# Nanobody recognition of a DUF3850 domain-containing protein

Target, a DUF3850 domain-containing protein: MFRLWGKIWKDNHLLKDTVICDDSEDTRTHKIFRGLESICYEMDLGNPIWLESTVRHFKKHGKARFYQDNFIEQIDFDYLEIQVIEEDDE

Starting nanobody, numbered sequentially along its chain: EVQLVESGGGVVQPGRSLRLSCAASGFTISNYTMHWVRQAPGKGLEWIGNIRKDGRTHYNPSLKSLVTISRDDSTNTLYLQMNSLRAEDTAIYYCARDGFRIYDSGYWGKGTLVTVSS

Modelled complex:
């Protein structure tokens, strides 16, 4: 089962988190984007922009962080972080 | 082809109200979160607010009592109502649609200028 963890951080404190699960037949990339959309809906946010730095960090560390610069809207936290915590083929 | 065209800007006197429009084509606005953003001369972008797919609205706290965002799904048009305009509201006003893919900064209109001047 594919599982994606979303976390809202401010001042080194975790304010909120959620985990979405996706057992559908689809690509990993589609599941990541769809999962991010679900996390953002739950957190009452629009979808953030993936900047080059966001993609590079995700490839290197397995986590994507979305700061103020990744959102068109004004945010009142430091960043939203997503991390794949379970892959398909389980 | 996705396009966003703002209109309704111009010169207005302080204390007056103004409604801006954003005509969308190439997509259905009710399927996306839509934003209004402004840029005053010599300043950075300032987010005004948005309207979510389900119609919920959110506003910059500093502007919340002065602005209202709405949309008309039958005409695929986004609106910004601004009240009690002041000189500091002079700016280029943009509408924008959220991005959805890697390196997608979203789609932005070219903007409409509002000048608040006596």
């Amino acid at each position: 089962m594919f599982r994606l963890w979303g976390k809202i951080w401010k001042d080194n404190h975790l304010l909120k988190d959620t985990v979405i699960c996706d057992d559908s037949e689809d690509t990993r990339t589609h599941k990541i984007f769809r999962g991010l959309e679900s996390i953002c809906y739950e957190m009452d946010l629009g979808n953030p922009i993936w900047l080059e730095s966001t993609v590079r960090h995700f490839k290197k560390h397995g986590k994507a962080r979305f700061y103020q610069d990744n959102f068109i809207e004004q945010i009142d936290f430091d960043y939203l972080e997503i991390q794949v915590i379970e892959e398909d083929d389980e | 082809e996705v396009q966003l065209v703002e209109s309704g800007g111009g010169v207005v006197q302080p204390g007056r109200s103004l409604r801006l429009s954003c005509a969308a084509s190439g997509f259905t606005i009710s399927n996306y979160t839509m934003h209004w953003v402004r840029q005053a001369p010599g300043k950075g972008l300032e987010w005004i607010g948005n309207i979510r797919k389900d119609g919920r609205t959110h506003y910059n706290p500093s502007l919340k009592s002065l602005v209202t965002i709405s949309r008309d799904d039958s005409t695929n048009t986004l609106y910004l109502q601004m009240n009690s305009l002041r000189a500091e509201d002079t700016a280029i006003y943009y509408c924008a649609r959220d991005g959805f893919r890697i390196y997608d900064s979203g789609y932005w209109g070219k903007g409409t200028l509002v000048t608040v001047s006596s």

All structures and binding outcomes here are predictions, with no measurements behind them.

## CDR2 and CDR3 at target D44 and W50

Round 1 combined H58K, R101Y and D104N in the binder and was predicted to strengthen binding. H58 had rested against target D44 and hydrogen-bonded to it. K58 bonded to that residue's backbone and formed a salt bridge with target E73, as suits a long, positive side chain. R101 had lacked a stable partner, whereas Y101 lay against target I49 and paired backbones with target W50. Position 104 stayed peripheral. All three substitutions were kept, their separate contributions unresolved.

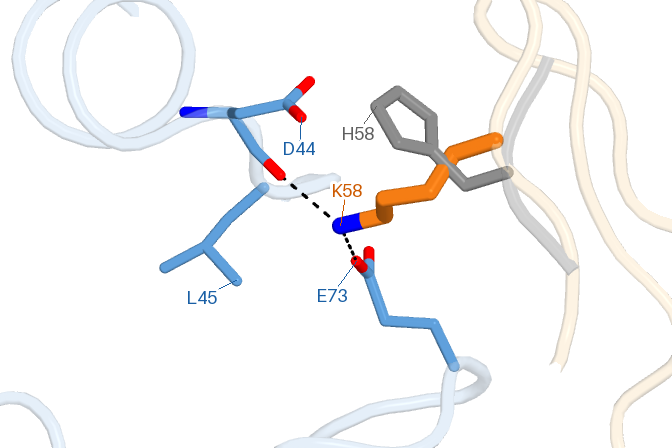
H58K beside target D44, L45 and E73, with the old side chain gray, the new one orange and target residues blue. The close-ups each come from a single predicted structure, whose polar contacts are dashed; the description keeps to bonds found in a majority of the models.

In round 2, D54R, K58H and I102T were predicted to weaken binding. R54 kept a hydrogen bond to target Y41 and added packing there, but H58 lost the bridge to target E73. Smaller, polar T102 gave up isoleucine's packing against target F33 and W50, and binder Y103 lost its backbone bond to W50. These losses probably outweighed the gains, which included a bridge from binder R52 to target E73.

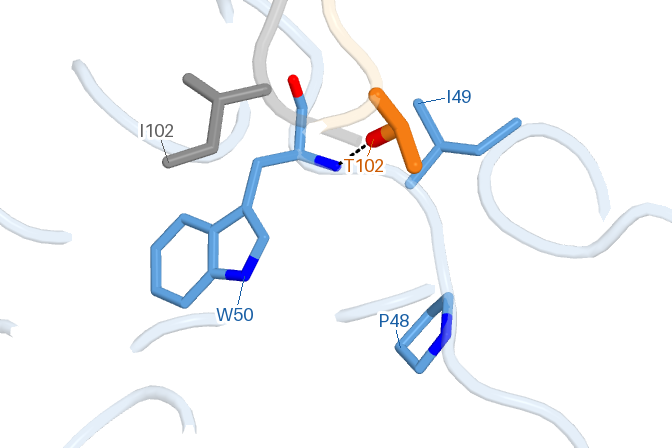
I102T near target P48, I49 and W50, with the old binder superimposed on the new pose.

Round 3 made K58V alone, which was predicted to diminish binding. Short, uncharged valine held neither target D44 nor E73, suggesting that lysine's reach and charge mattered. New contacts between binder R52 and target L45 did not compensate.

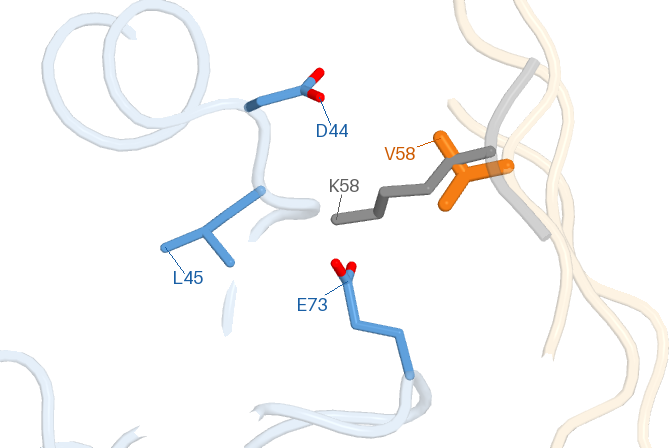
K58V beside target D44, L45 and E73.

A96M and Y101W, in round 4, were predicted to weaken binding. Both larger side chains settled against target I72, and W101 still touched target I49, but its backbone bond to target W50 was gone. Added nonpolar contact may have been a poor trade for that pairing.

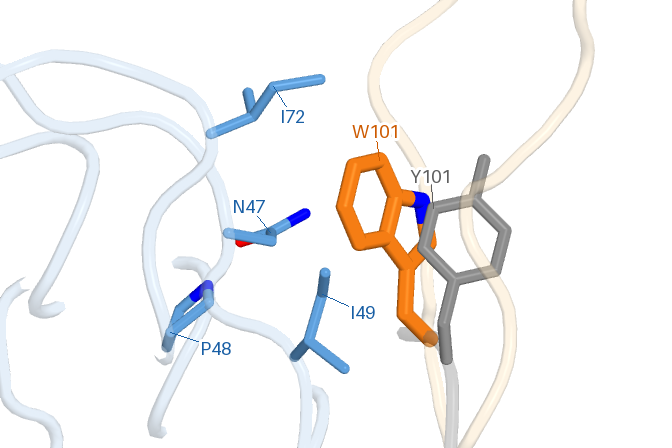
Y101W among target N47, P48, I49 and I72.

Round 5 brought K53V, K58Q and G99A, together predicted to diminish binding sharply. The lysines had bridged to target E37 and E73, respectively, while G99 had skirted target N47 and P48. The variant could not be placed reliably, so lost charge pairing and crowding at position 99 remained conjectures.

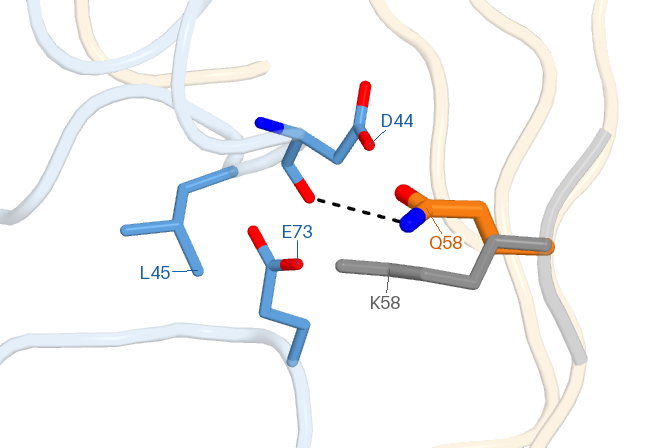
K58Q beside target D44, L45 and E73.

## Around target N47, I49 and I72

Round 6 paired R97L with S105T and was predicted to boost binding. Before and after, position 97 only grazed target I72, and position 105 target I49. Binder D98, however, gained a hydrogen bond to target N47, while also coming near the like charge of target E73. The benefit may have been indirect, through the shape of CDR3. Both substitutions joined the best design so far.

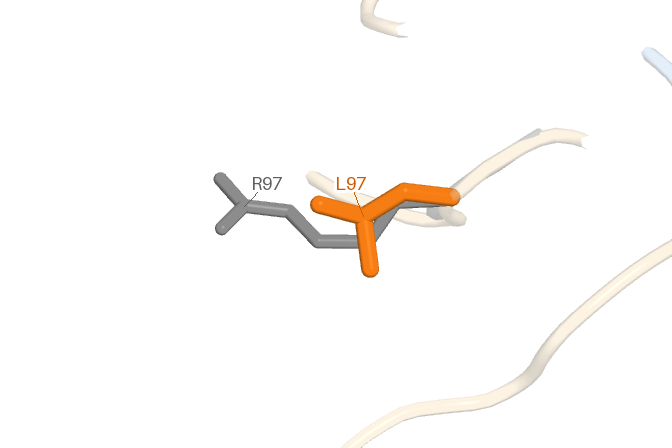
R97L, with no target residue near enough to draw.

With H35V and A96W, round 7 was predicted to weaken binding greatly. H35 had leaned on target I72, which A96 had just brushed. No dependable complex emerged; valine may have removed support where tryptophan added too much bulk.

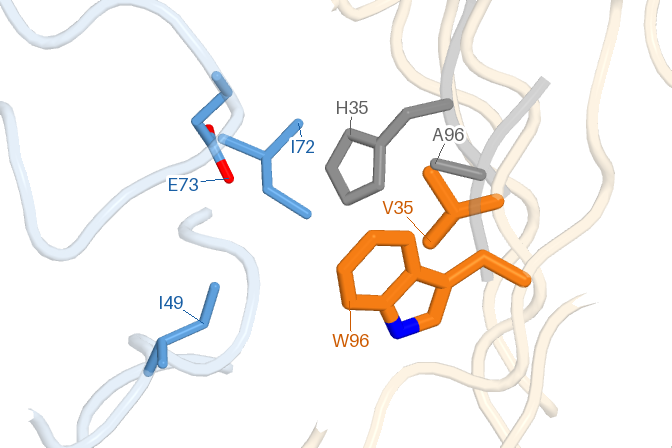
A96W and H35V near target I49, I72 and E73.

Round 8 introduced D98Y and G99L, which were predicted to diminish binding severely. D98 had fitted against target G46 and N47, hydrogen-bonding to the latter, with G99 alongside. The binding geometry became uncertain, but this close approach to the target loop plausibly left little room for large side chains.

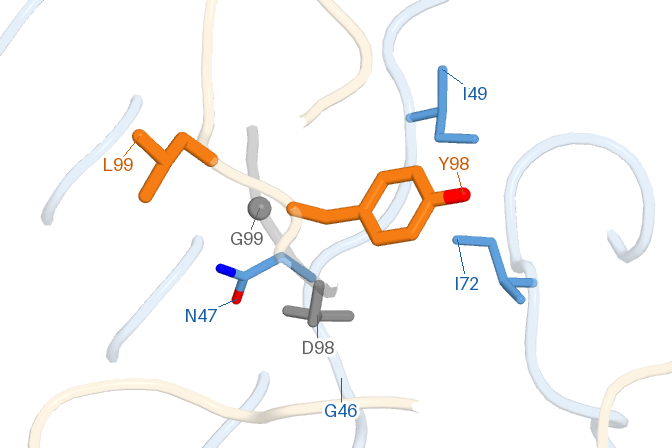
D98Y and G99L near target G46, N47, I49 and I72.

The reversion T105S, in round 9, was predicted to weaken binding. Either residue only skimmed target I49, yet binder D98 lost a hydrogen bond to target N47. Binder F100 also left target F33 and L36, although binder Y101 picked up F33. Threonine's extra methyl group may have steadied CDR3 in this particular design.

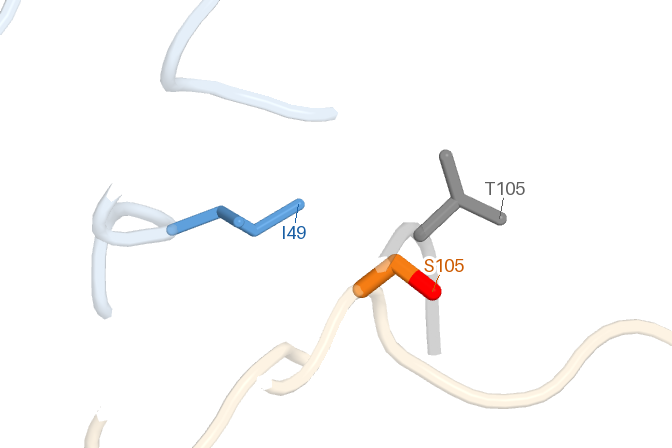
T105S beside target I49.

## The target loop from D44 to I49

Round 10 combined R52P, K58W and T105M and was predicted to weaken binding markedly. R52 had held target D44 by a salt bridge and target L45 by packing and a hydrogen bond, while K58 had bridged to target E73 and T105 had been marginal. Removing both positive charges and constraining CDR2 with proline were plausible causes, though no trustworthy structure was available to check them.

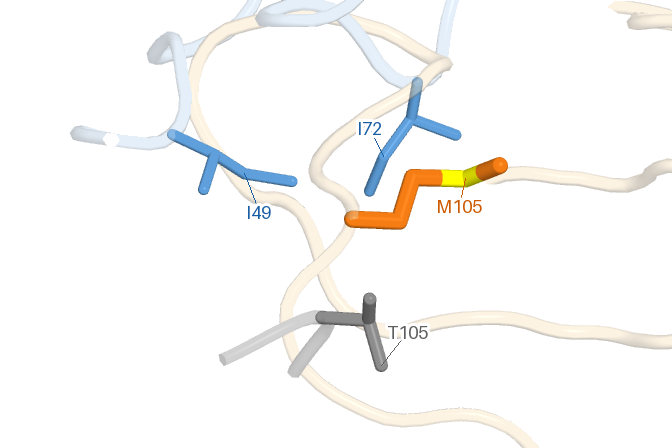
T105M near target I49 and I72, with the variant superimposed on the earlier design's pose.

In round 11, T33I was predicted to strengthen binding. This CDR1 threonine had made no lasting contact, whereas isoleucine lightly touched target L45 and G46. Binder F100 meanwhile lost target L36. A larger nonpolar group may have suited the loop, but such light contact explained little. I33 was carried forward.

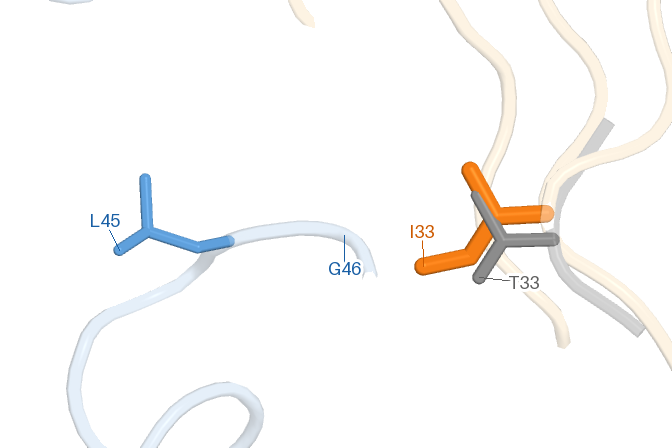
T33I beside target L45 and G46.

Round 12 applied T105S with I33 now present, and predicted binding was essentially unchanged. Serine, like threonine, merely brushed target I49, and this time no other contacts were lost. The preference for threonine apparently depended on the surrounding sequence.

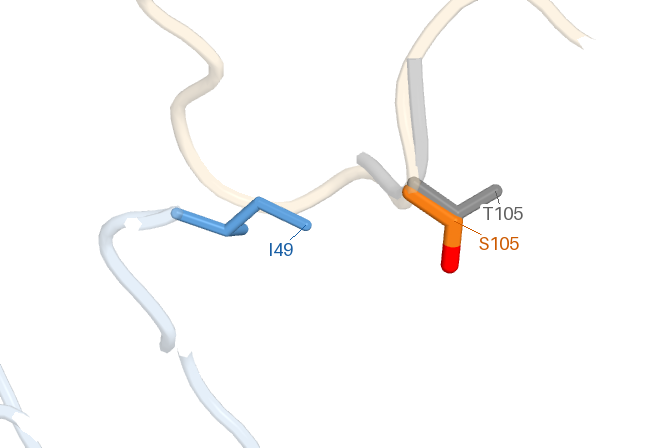
T105S next to target I49.

R52K, in round 13, was predicted to leave binding about the same. Lysine preserved the CDR2 salt bridge to target D44, suggesting that either positive side chain could serve. The best design so far retained R52 and T105.

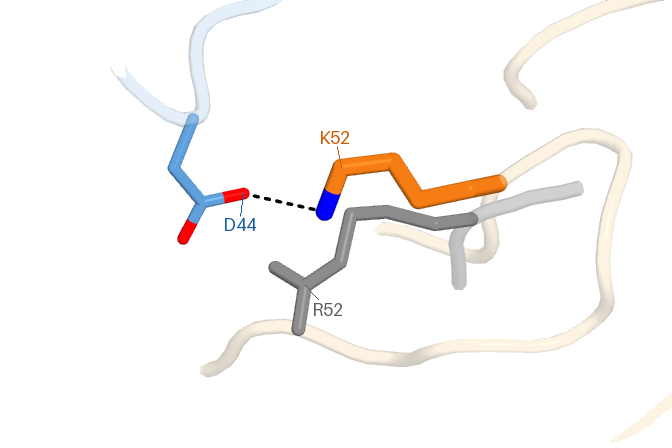
R52K beside target D44.

## CDR1 and CDR3 at target I72, F33 and W50

Round 14 made H35R, K58H and Y103K, which were predicted to diminish binding greatly. H35 had contacted target I72, and K58 target D44 and E73. Y103 had paired backbones with target W50 and covered target L51, E52 and V55. Charged replacements probably suited the packing at positions 35 and 103 poorly, but without a reliable complex no cause could be singled out.

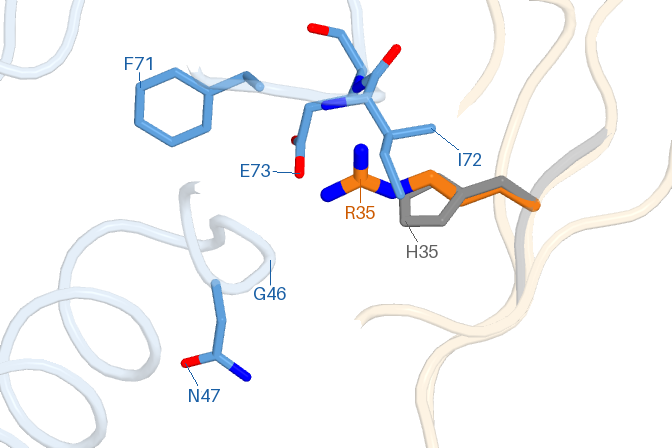
H35R near target G46, N47, F71, I72 and E73, with the variant superimposed on the earlier design's pose.

Together, I33T, K58H and I102G in round 15 were predicted to weaken binding substantially. T33 still met target G46, but H58 lacked the bridge to target E73. Glycine left nothing to fit against target F33 and W50, and neighboring binder Y101 lost its hold on target I49 and W50. As in round 2, shrinking I102 may have loosened adjacent backbone pairing, though K58H accompanied it both times.

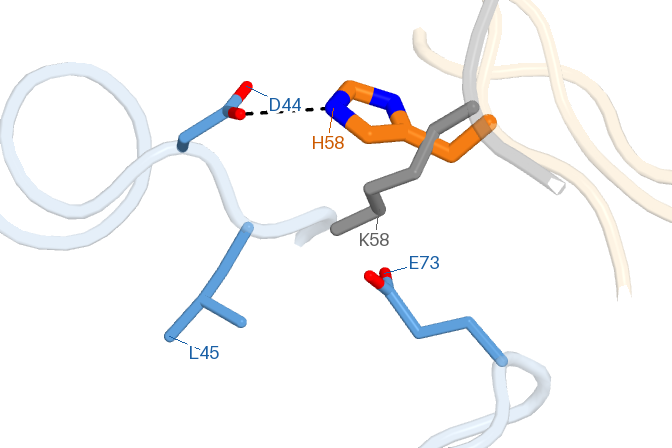
K58H beside target D44, L45 and E73.

Round 16 joined H35Y, F100Y and N104I and was predicted to diminish binding steeply. Y35 still met target I72, Y100 kept target F33 but lost W50, and I104 gave up a faint contact with target I49. Despite some new packing elsewhere, binder N60 lost its hydrogen bond to target Q74, and binder D98 its packing against target G46. The bulkier rings may have shifted how the nanobody sat.

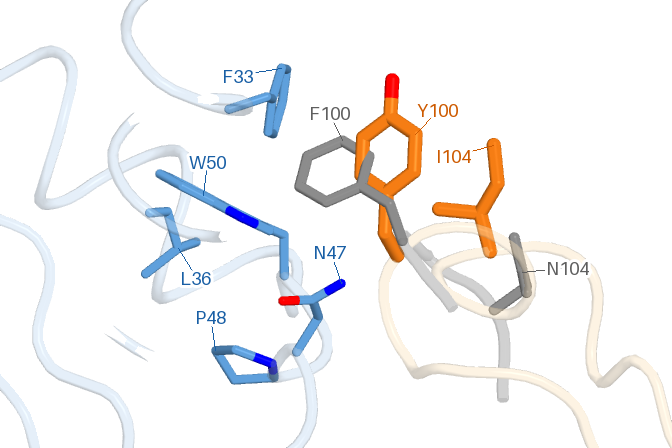
F100Y and N104I near target F33, L36, N47, P48 and W50.

## The whole interface

The best design overall came from round 11. It carried T33I, H58K, R97L, R101Y, D104N and S105T, and was predicted to bind far more strongly than the start.

Its sequence: EVQLVESGGGVVQPGRSLRLSCAASGFTISNYIMHWVRQAPGKGLEWIGNIRKDGRTKYNPSLKSLVTISRDDSTNTLYLQMNSLRAEDTAIYYCALDGFYIYNTGYWGKGTLVTVSS

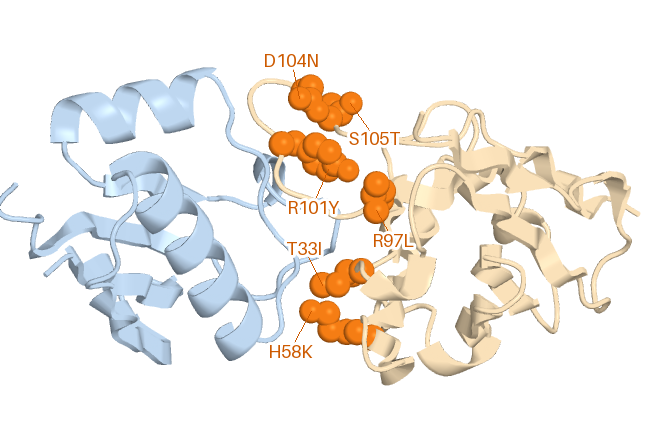
The final complex, with the target pale blue, the binder pale orange and side chains differing from the start as orange spheres.

The predictions favored a binder that met the target's acidic residues with positive charge: lysine at 58 for target D44 and E73, and arginine or lysine at 52 for D44. In CDR3 they favored the aromatic and nonpolar stretch F100, Y101, I102 and Y103, covering target F33, I49, W50 and V55, with both tyrosines pairing backbones with W50. Binder D98 supplied hydrogen bonds to target N47, while binder H35, W47 and W108 surrounded target I72 and binder N60 bonded to target Q74. At the binder's rim, isoleucine was preferred at 33, and threonine at 105 only in one background.

Changes to avoid, on these predictions, were replacing K58 and, judging only from combined substitutions, shrinking I102, altering H35, adding bulk at 96, 98 or 99, or disturbing the backbone pairing with target W50.